Recognition of a plant thioredoxin domain by a helical minibinder

A tryptophan, the only one at the site, lies on a helix of the target, a thioredoxin domain-containing protein from a monocot (Liliopsida). Around it and across the neighboring helices and strands, nonpolar side chains alternate with charged ones. All structures and binding effects described here are predictions, and none has been measured.

Target sequence: DADVGWGVRASEYFDKHSIKNVTVDGVEIDWEGEVDRGWVKEINCLEWESFAFHPSPLIVLVFERYNRAADNWRFLQELEKATKVYWDTKDRLPPRTVKIDLNIERDLAYALQAKECPQLLFLRGNKILYREKG

Starting binder, 79 residues: MSMLLELIIFLIQIMVIINNPNSLEEQFEQLKRLTKGVSEKIQRKVKNFIDRYKKEVGGGDDDEYDIYRRFRRHRFRKR

Folding the sequences together gives this model.
């Protein structure tokens, strides 16, 4: 990906520059590091359409970075840890996991009936089988 | 282990069991064995998920909500 087209790289470039770490009660939440190294892919509405045509199980975290940051970070960390535990103990891939920013992907949040975050949704096909709110 | 972490681990296992191409009888037996290991703190939530799944496969898909259809409908209104 050496200069793949200014528009694509520019979009990624601006997105990274707009994301900032947050400090809560003296503890720094490393959102910037998560963008680079996170296990849970952040997706947008265009990517969602591709995912929605696949019937395989999907775990969705609806989150936000700058309000209730500690709670949102905790849900993300626990989700990542759970998937790693499954991988380590079963020697096979856990279900697909993605995250959606509530304040950016408002259409997706509406479709998922998610008005609050953090929350975890366990989907199969086009149906929500389980919802865990923060 | 936190309650949330434990819960997510079991929910993942449920998702894997129901996605296997095993018979419903085999799936339900696996789910029964899984629930034996569930701590009291999360037992109700795990049972609720399993009961929801049993209802879904029992022939009742009474929920008219289709996430994909809802998403497309909302998206068209904004365009």
């Amino acid at each position: 990906d050496a200069d793949v087209g200014w528009g694509v790289r520019a979009s990624e470039y601006f997105d990274k520059h707009s994301i900032k770490n947050v400090t809560v009660d003296g503890v720094e939440i490393d959102w910037e590091g998560e963008v680079d190294r996170g296990w849970v892919k952040e997706i947008n509405c265009l990517e969602w359409e591709s995912f929605a045509f696949h019937p395989s199980p999907l775990i969705v975290l609806v989150f936000e970075r700058y309000n209730r940051a500690a709670d949102n970070w905790r849900f993300l960390q626990e989700l990542e840890k759970a998937t790693k535990v499954y991988w380590d103990t079963k020697d096979r891939l856990p279900p697909r996991t993605v995250k959606i920013d509530l304040n950016i992907e408002r259409d997706l949040a509406y479709a998922l009936q998610a008005k609050e975050c953090p929350q975890l949704l366990f989907l199969r096909g086009n149906k929500i089988l389980y919802r865990e709110k923060g | 282990m936190s309650m949330l972490l434990e819960l997510i681990i079991f929910l993942i296992q449920i998702m894997v069991i129901i996605n296997n191409p095993n018979s419903l009888e085999e799936q339900f037996e696996q789910l029964k064995r899984l629930t034996k290991g569930v701590s009291e703190k999360i037992q109700r939530k795990v049972k609720n998920f399993i009961d929801r799944y049993k209802k879904e496969v029992g022939g009742g898909d009474d929920d008219e909500y289709d996430i994909y259809r809802r998403f497309r409908r909302h998206r068209f209104r904004k365009r």

The binder's first helix lays Ile8, Ile12 and Met15 against a target surface that includes Ala82, Tyr86 and Phe122. Its third helix meets the target strand running from Lys127 to Glu132, and its fourth brings Ile67 and Phe71 to the tryptophan, Trp48. Each design is compared with its parent, the best sequence so far, and its replacements are kept only if it improves on that parent.

Glu56→Pro in the third helix and Lys78→Arg in the fourth are together strongly disfavored by the calculation. Arginine keeps the salt bridge to target Asp107 but lies near the like charge of target Arg9. Proline gives up the glutamate's salt bridge to target Lys127 and, lacking an amide hydrogen, may also disturb its helix.

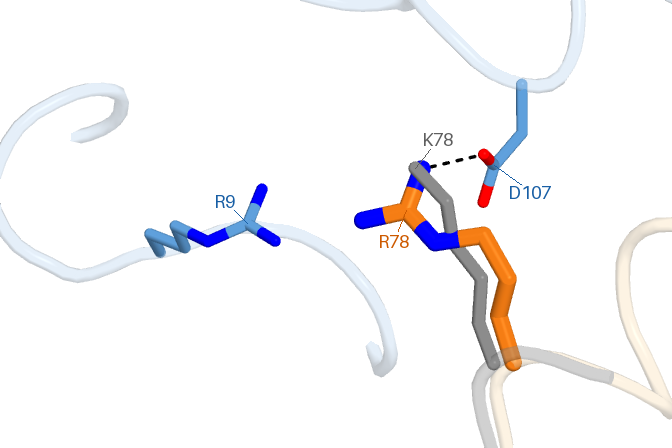
Lys78→Arg beside target Arg9 and Asp107, with the old side chain gray, the new one orange and target residues blue. In every panel, a dashed line is a polar contact in that particular model; the discussion ignores those that don't recur across predictions.

With Ile8→Arg in the first helix and Phe49→Ile in the third, the binder is predicted to bind far more weakly, and it adopts a different pose. Arg8 pairs with target Glu78, close to Lys81, and abandons the isoleucine's contacts with Leu79 and Leu120. Residue 49 leaves target Phe122, Leu129 and Tyr130 for Tyr86 and Thr89. The original nonpolar contacts probably help to set the binder's orientation.

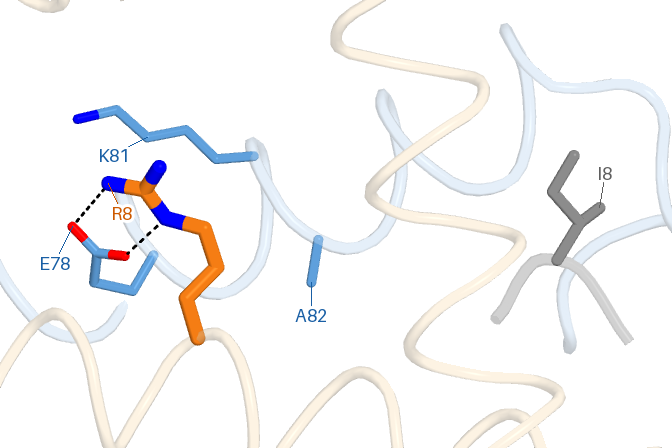
Ile8→Arg near target Glu78, Lys81 and Ala82, with the old binder laid onto the new pose.

Leu7→Val in the first helix, combined with Arg75→Glu in the fourth, is predicted to diminish binding. Valine still touches target Glu132. The charge reversal seems the likelier cause, since it exchanges a salt bridge to target Glu49 for a carboxylate close to another, that of target Asp107.

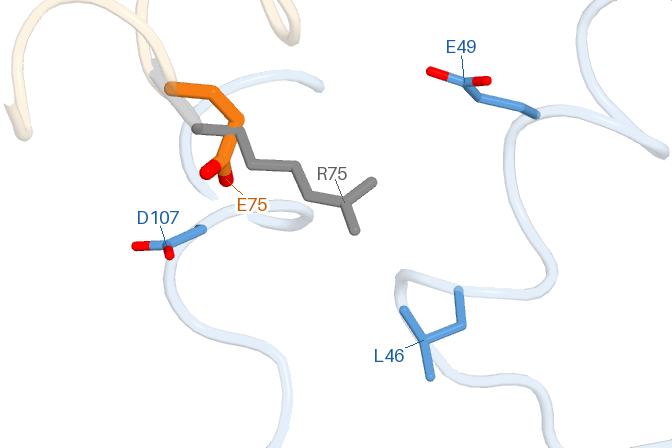
Arg75→Glu with target Leu46, Glu49 and Asp107.

The calculation disfavors Ile18→Trp in the first helix paired with Phe71→Val in the fourth. The phenyl ring spans target Cys45, Trp48, Glu49, Asp107, Leu108 and Ala111, whereas valine reaches only Ala111, presumably leaving this surface poorly covered. Trp18 rests on target Arg124 and Leu129 but lacks the parent's backbone hydrogen bond to Arg124.

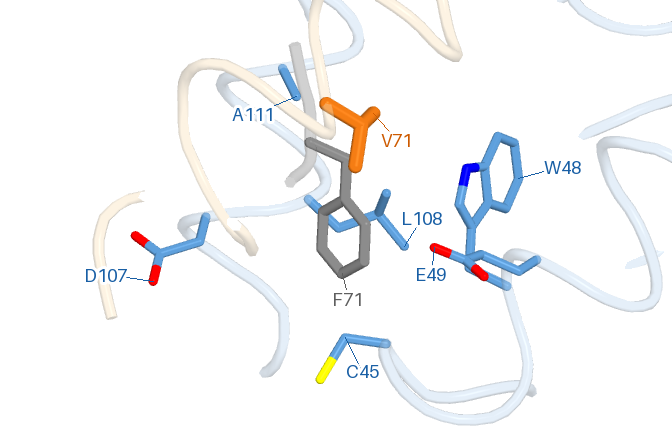
Phe71→Val among target Cys45, Trp48, Glu49, Asp107, Leu108 and Ala111.

Leu4→Phe and Arg77→Phe, near opposite ends of the binder, are predicted to be neutral. Phe4 retains the leucine's contacts with target Phe75 and Glu78 and adds Arg74. Arg77 only grazes target Tyr110, and its replacement finds no lasting partner. Both positions appear to have room for a ring without needing one.

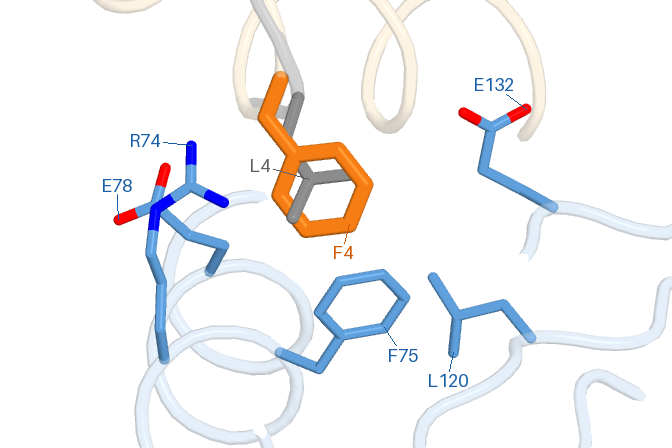
Leu4→Phe with target Arg74, Phe75, Glu78, Leu120 and Glu132.

A design carrying Ile9→Val and Ile18→Leu, both in the first helix, is predicted to bind more weakly. The smaller Val9 still meets target Ala82 and Val85. Leu18, however, loses both the packing and the backbone hydrogen bond with target Arg124, which now bonds to binder Asn19. Side-chain shape may matter here even between isomers, though the valine could share the cost.

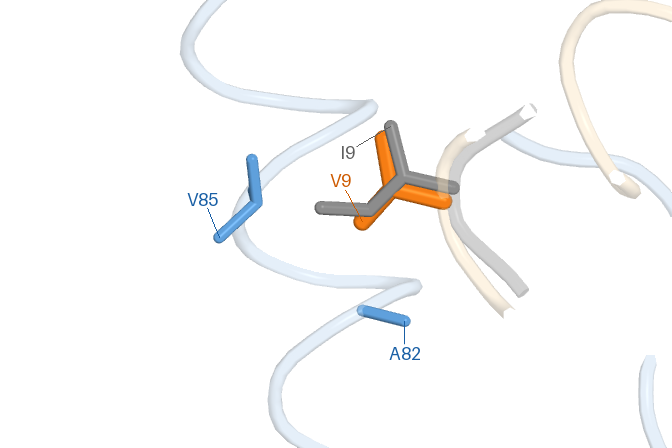
Ile9→Val against target Ala82 and Val85.

Arg52→Asn in the third helix and Ile67→Val in the fourth leave predicted binding essentially unchanged. Where arginine only brushes the target strand, asparagine forms a hydrogen bond to the backbone of Leu129. Val67 loses target Leu123 and Lys127 but keeps Trp48, Ala111, Leu112, Ile128 and the main-chain hydrogen bond with Asn126. Either both changes are mild or they offset each other.

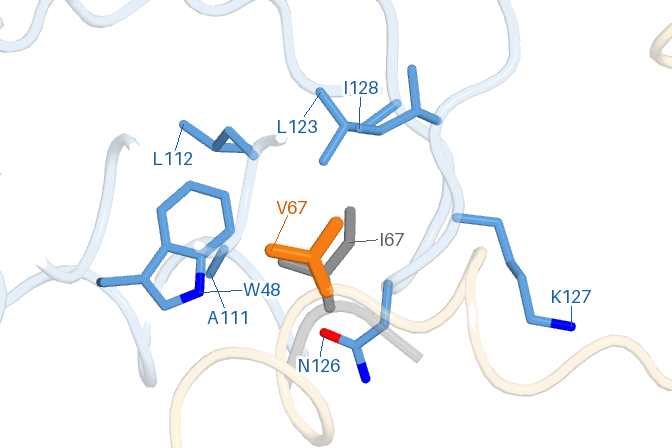
Ile67→Val among target Trp48, Ala111, Leu112, Leu123, Asn126, Lys127 and Ile128.

The first-helix replacements Leu7→Arg and Gln13→Met are predicted to be severely deleterious. Arg7 turns a packing contact with target Glu132 into a salt bridge, and Met13 lies on target Tyr86 as glutamine does. These contacts do not explain so large a loss, although in general an ion pair need not repay the cost of desolvating its charges.

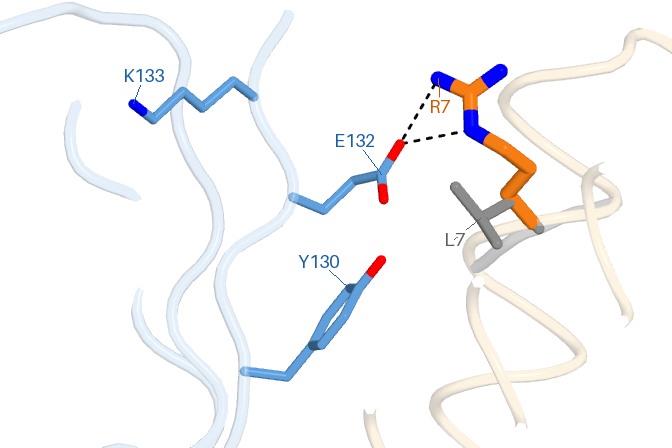
Leu7→Arg beside target Tyr130, Glu132 and Lys133.

Pro21→Thr, in the loop after the first helix, and Glu56→Leu are together neither favored nor disfavored by the calculation. Residue 21 makes no sustained contact in either form. Leu56 forfeits the salt bridge to target Lys127 and merely skims Ile128 and Leu129, suggesting that this bridge is dispensable and that the earlier proline design suffers for another reason.

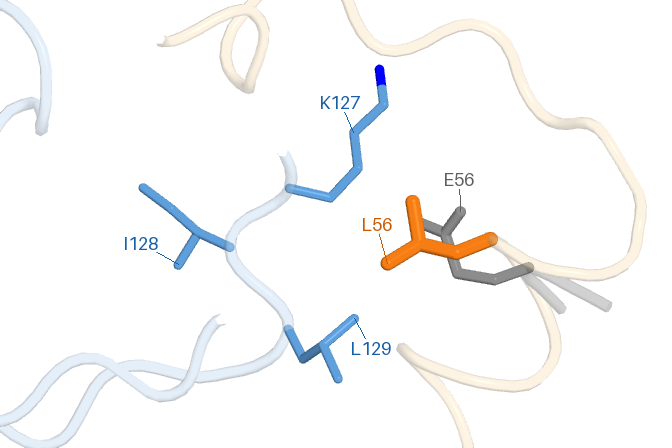
Glu56→Leu near target Lys127, Ile128 and Leu129.

Asn20→Gln, in the same loop, and Glu56→Val are predicted to boost binding. Residue 20 stays out of the interface, while valine replaces the salt bridge with packing against target Lys127 and Leu129. Its compact, branched side chain may fit their aliphatic portions better than leucine does, though its effect is not isolated. Both replacements are carried forward in a new parent.

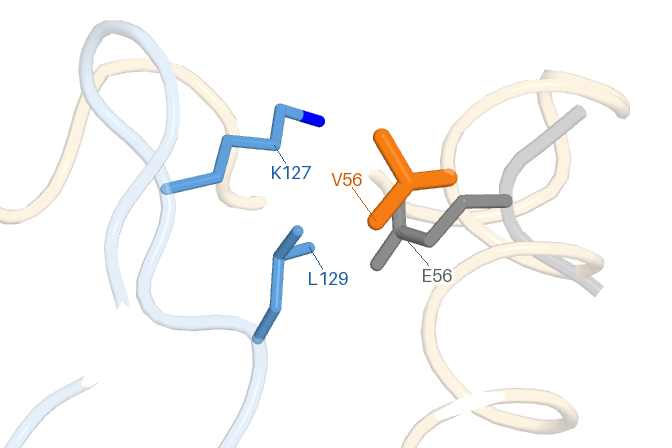
Glu56→Val against target Lys127 and Leu129.

On this parent, Ile12→Met in the first helix and Gln30→Leu in the second are predicted to be neutral. Methionine touches the same target residues as isoleucine, namely Ile59, Ala82, Thr83, Tyr86 and Pro95, and residue 30 does not engage the target. This largely nonpolar pocket seems to accept another hydrophobic side chain of similar volume.

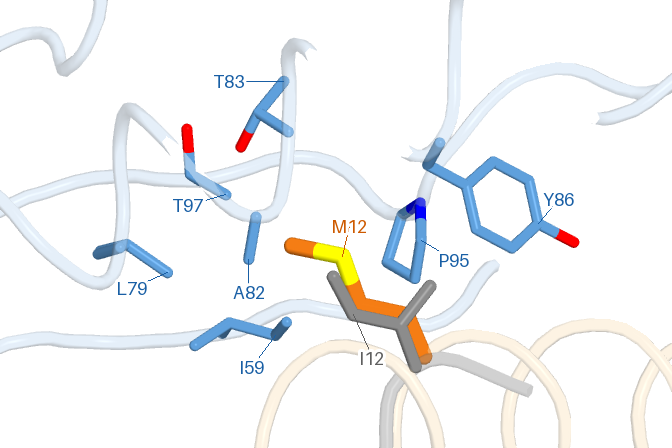
Ile12→Met among target residues including Ile59, Ala82, Thr83, Tyr86 and Pro95.

Ile8→Val with Ile12→Lys, a helical turn apart, is predicted to diminish binding greatly. Of the pocket residues, Lys12 keeps only target Tyr86, and it reaches to target Asp91 for a salt bridge. The pose shifts, and Val8 loses target Glu78, Leu79 and Leu120. A plausible reading is that the charge resists burial and draws the helix out of place, perhaps helped by the smaller valine.

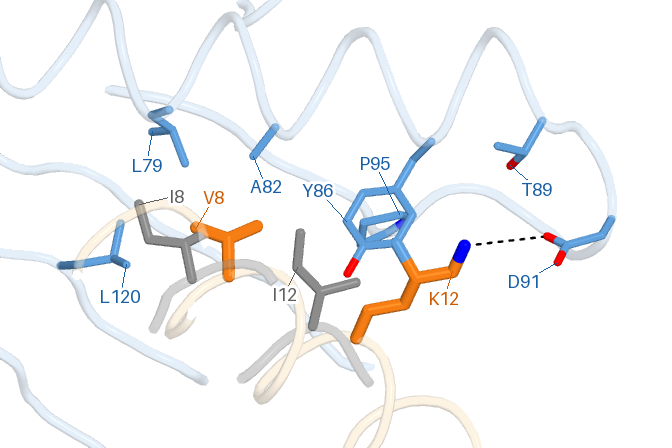
Ile12→Lys and Ile8→Val with target residues including Leu79, Ala82, Tyr86, Asp91 and Leu120.

Met15→Phe in the first helix and Phe76→Ser in the fourth are disfavored by the calculation. Phe15 adds target Ile59, Pro95, Leu123 and Leu129 to the methionine's Pro57, Leu58 and Phe122, while residue 76 has no stable contact before or after. However, binder Ile12 parts from target Ile59, and binder Ile18 stops packing against target Arg124. The ring may gain its contacts by crowding its neighbors.

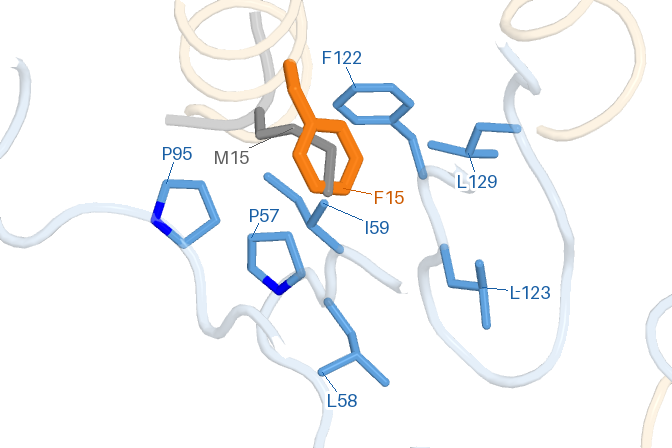
Met15→Phe among target Pro57, Leu58, Ile59, Pro95, Phe122, Leu123 and Leu129.

With Tyr68→Leu and Arg75→Leu in the fourth helix, the design is predicted to bind about as tightly as the parent. Leu68 keeps target Phe53 and Asn126 but loses the tyrosine's hydrogen bond to the backbone of target Ala52. Leu75 trades the salt bridge with target Glu49 for packing on Asp107. The earlier Glu75 design may therefore suffer more from repulsion, or from its Val7, than from the missing bridge.

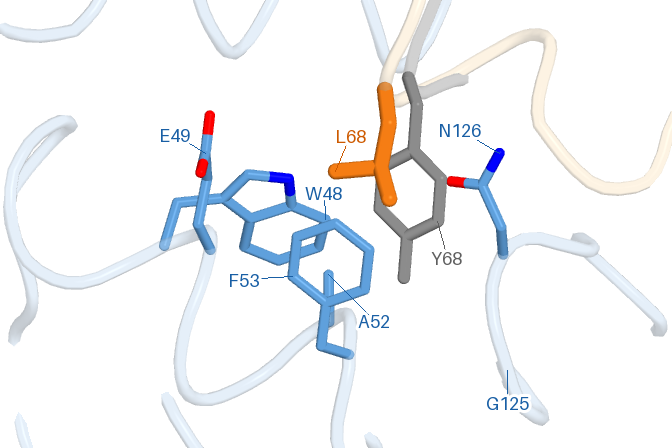
Tyr68→Leu with target residues including Ala52, Phe53 and Asn126.

Weaker binding is predicted for Tyr53→Gln, in the third helix, together with Lys78→Arg. Tyrosine lightly touches target Arg124 and Leu129, and glutamine settles on Leu129. In this comparison, neither side chain at position 78 holds a target contact. The direct contacts explain little, but packing lost by binder Ile12, Met15 and Ile18 hints at a less favorable seating of the first helix.

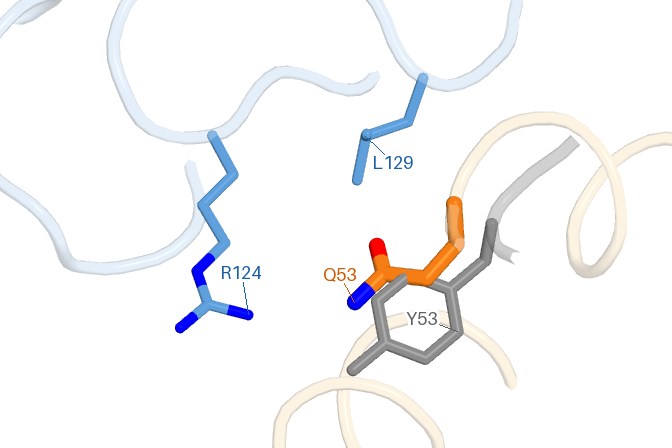
Tyr53→Gln beside target Arg124 and Leu129.

The combination of Leu4→Met and Tyr68→Phe is predicted to be deleterious. Met4 preserves the contacts with target Phe75 and Glu78. Phe68 retains only target Phe53, losing packing and hydrogen bonds with Ala52 and Asn126. Because the neutral Leu68 design also lacks the hydroxyl, the separation from Asn126, or the methionine, is a better candidate for the cause.

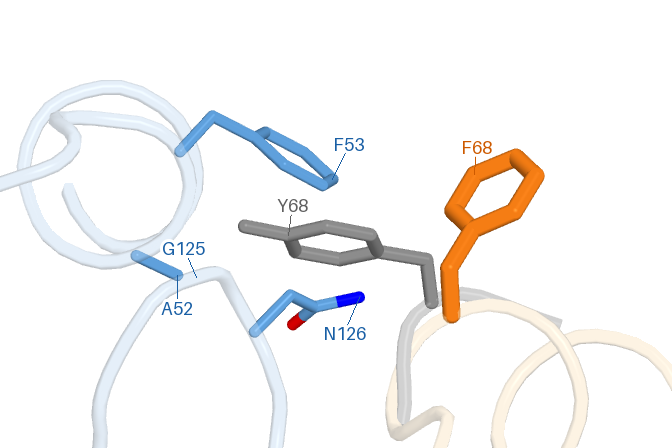
Tyr68→Phe with target Ala52, Phe53, Gly125 and Asn126.

A design with Met15→Leu and Asn19→His, on successive turns of the first helix, is predicted to bind more tightly. Leucine keeps target Pro57 and Phe122 and exchanges Leu58 for Ile59 and Pro95. Histidine extends the asparagine's contact with target Pro57 to Ser56 and Arg124. Leucine may fill the site without the crowding suspected for phenylalanine while the imidazole covers its rim, but their contributions cannot be separated. Both are kept.

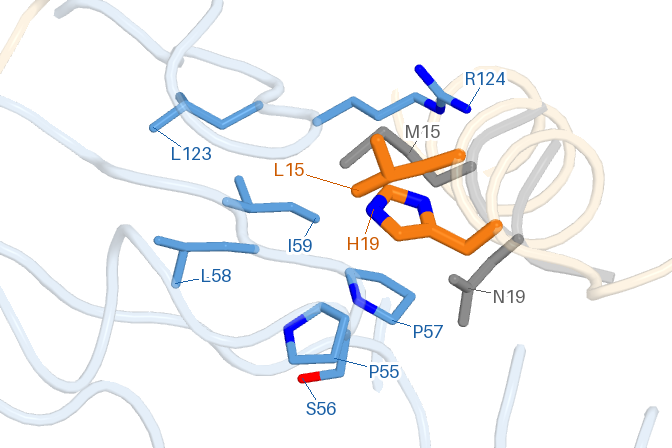
Met15→Leu and Asn19→His with target residues including Ser56, Pro57, Ile59 and Arg124.

The best design overall thus carries Met15→Leu, Asn19→His, Asn20→Gln and Glu56→Val. The calculation strongly favors it over the starting binder and models its interface with confidence.

Final sequence: MSMLLELIIFLIQILVIIHQPNSLEEQFEQLKRLTKGVSEKIQRKVKNFIDRYKKVVGGGDDDEYDIYRRFRRHRFRKR

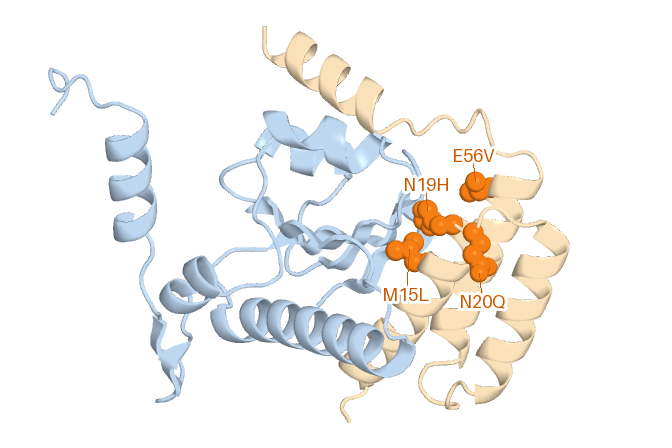
The final complex, with the target pale blue, the binder pale orange and side chains that differ from the start as orange spheres.

Against this target, the predictions favor a first helix with a medium-sized, nonpolar face: binder Ile8 on target Leu79 and Leu120, isoleucine or methionine at position 12 beside target Ile59 and Tyr86, and Leu15 on target Pro57 and Phe122. Binder Ile18 and His19 complete that face at target Arg124. Along the target strand, the favored arrangement has binder Phe49 and Tyr53 as aromatic contacts and a compact valine at 56. In the fourth helix it has isoleucine or valine at 67 against target Trp48, and the broad ring of Phe71 over target Leu108 and Ala111.

Since the replacements come in pairs, what to avoid is an inference. The predictions disfavor designs with a positive charge at binder position 7, 8 or 12, proline at 56, a ring at 15, a small side chain at 71, or an acid at 75 near target Asp107. They tolerate the loss of the salt bridges at 56 and 75, and on the whole appear to reward well-fitted nonpolar packing more than added bulk or new ion pairs.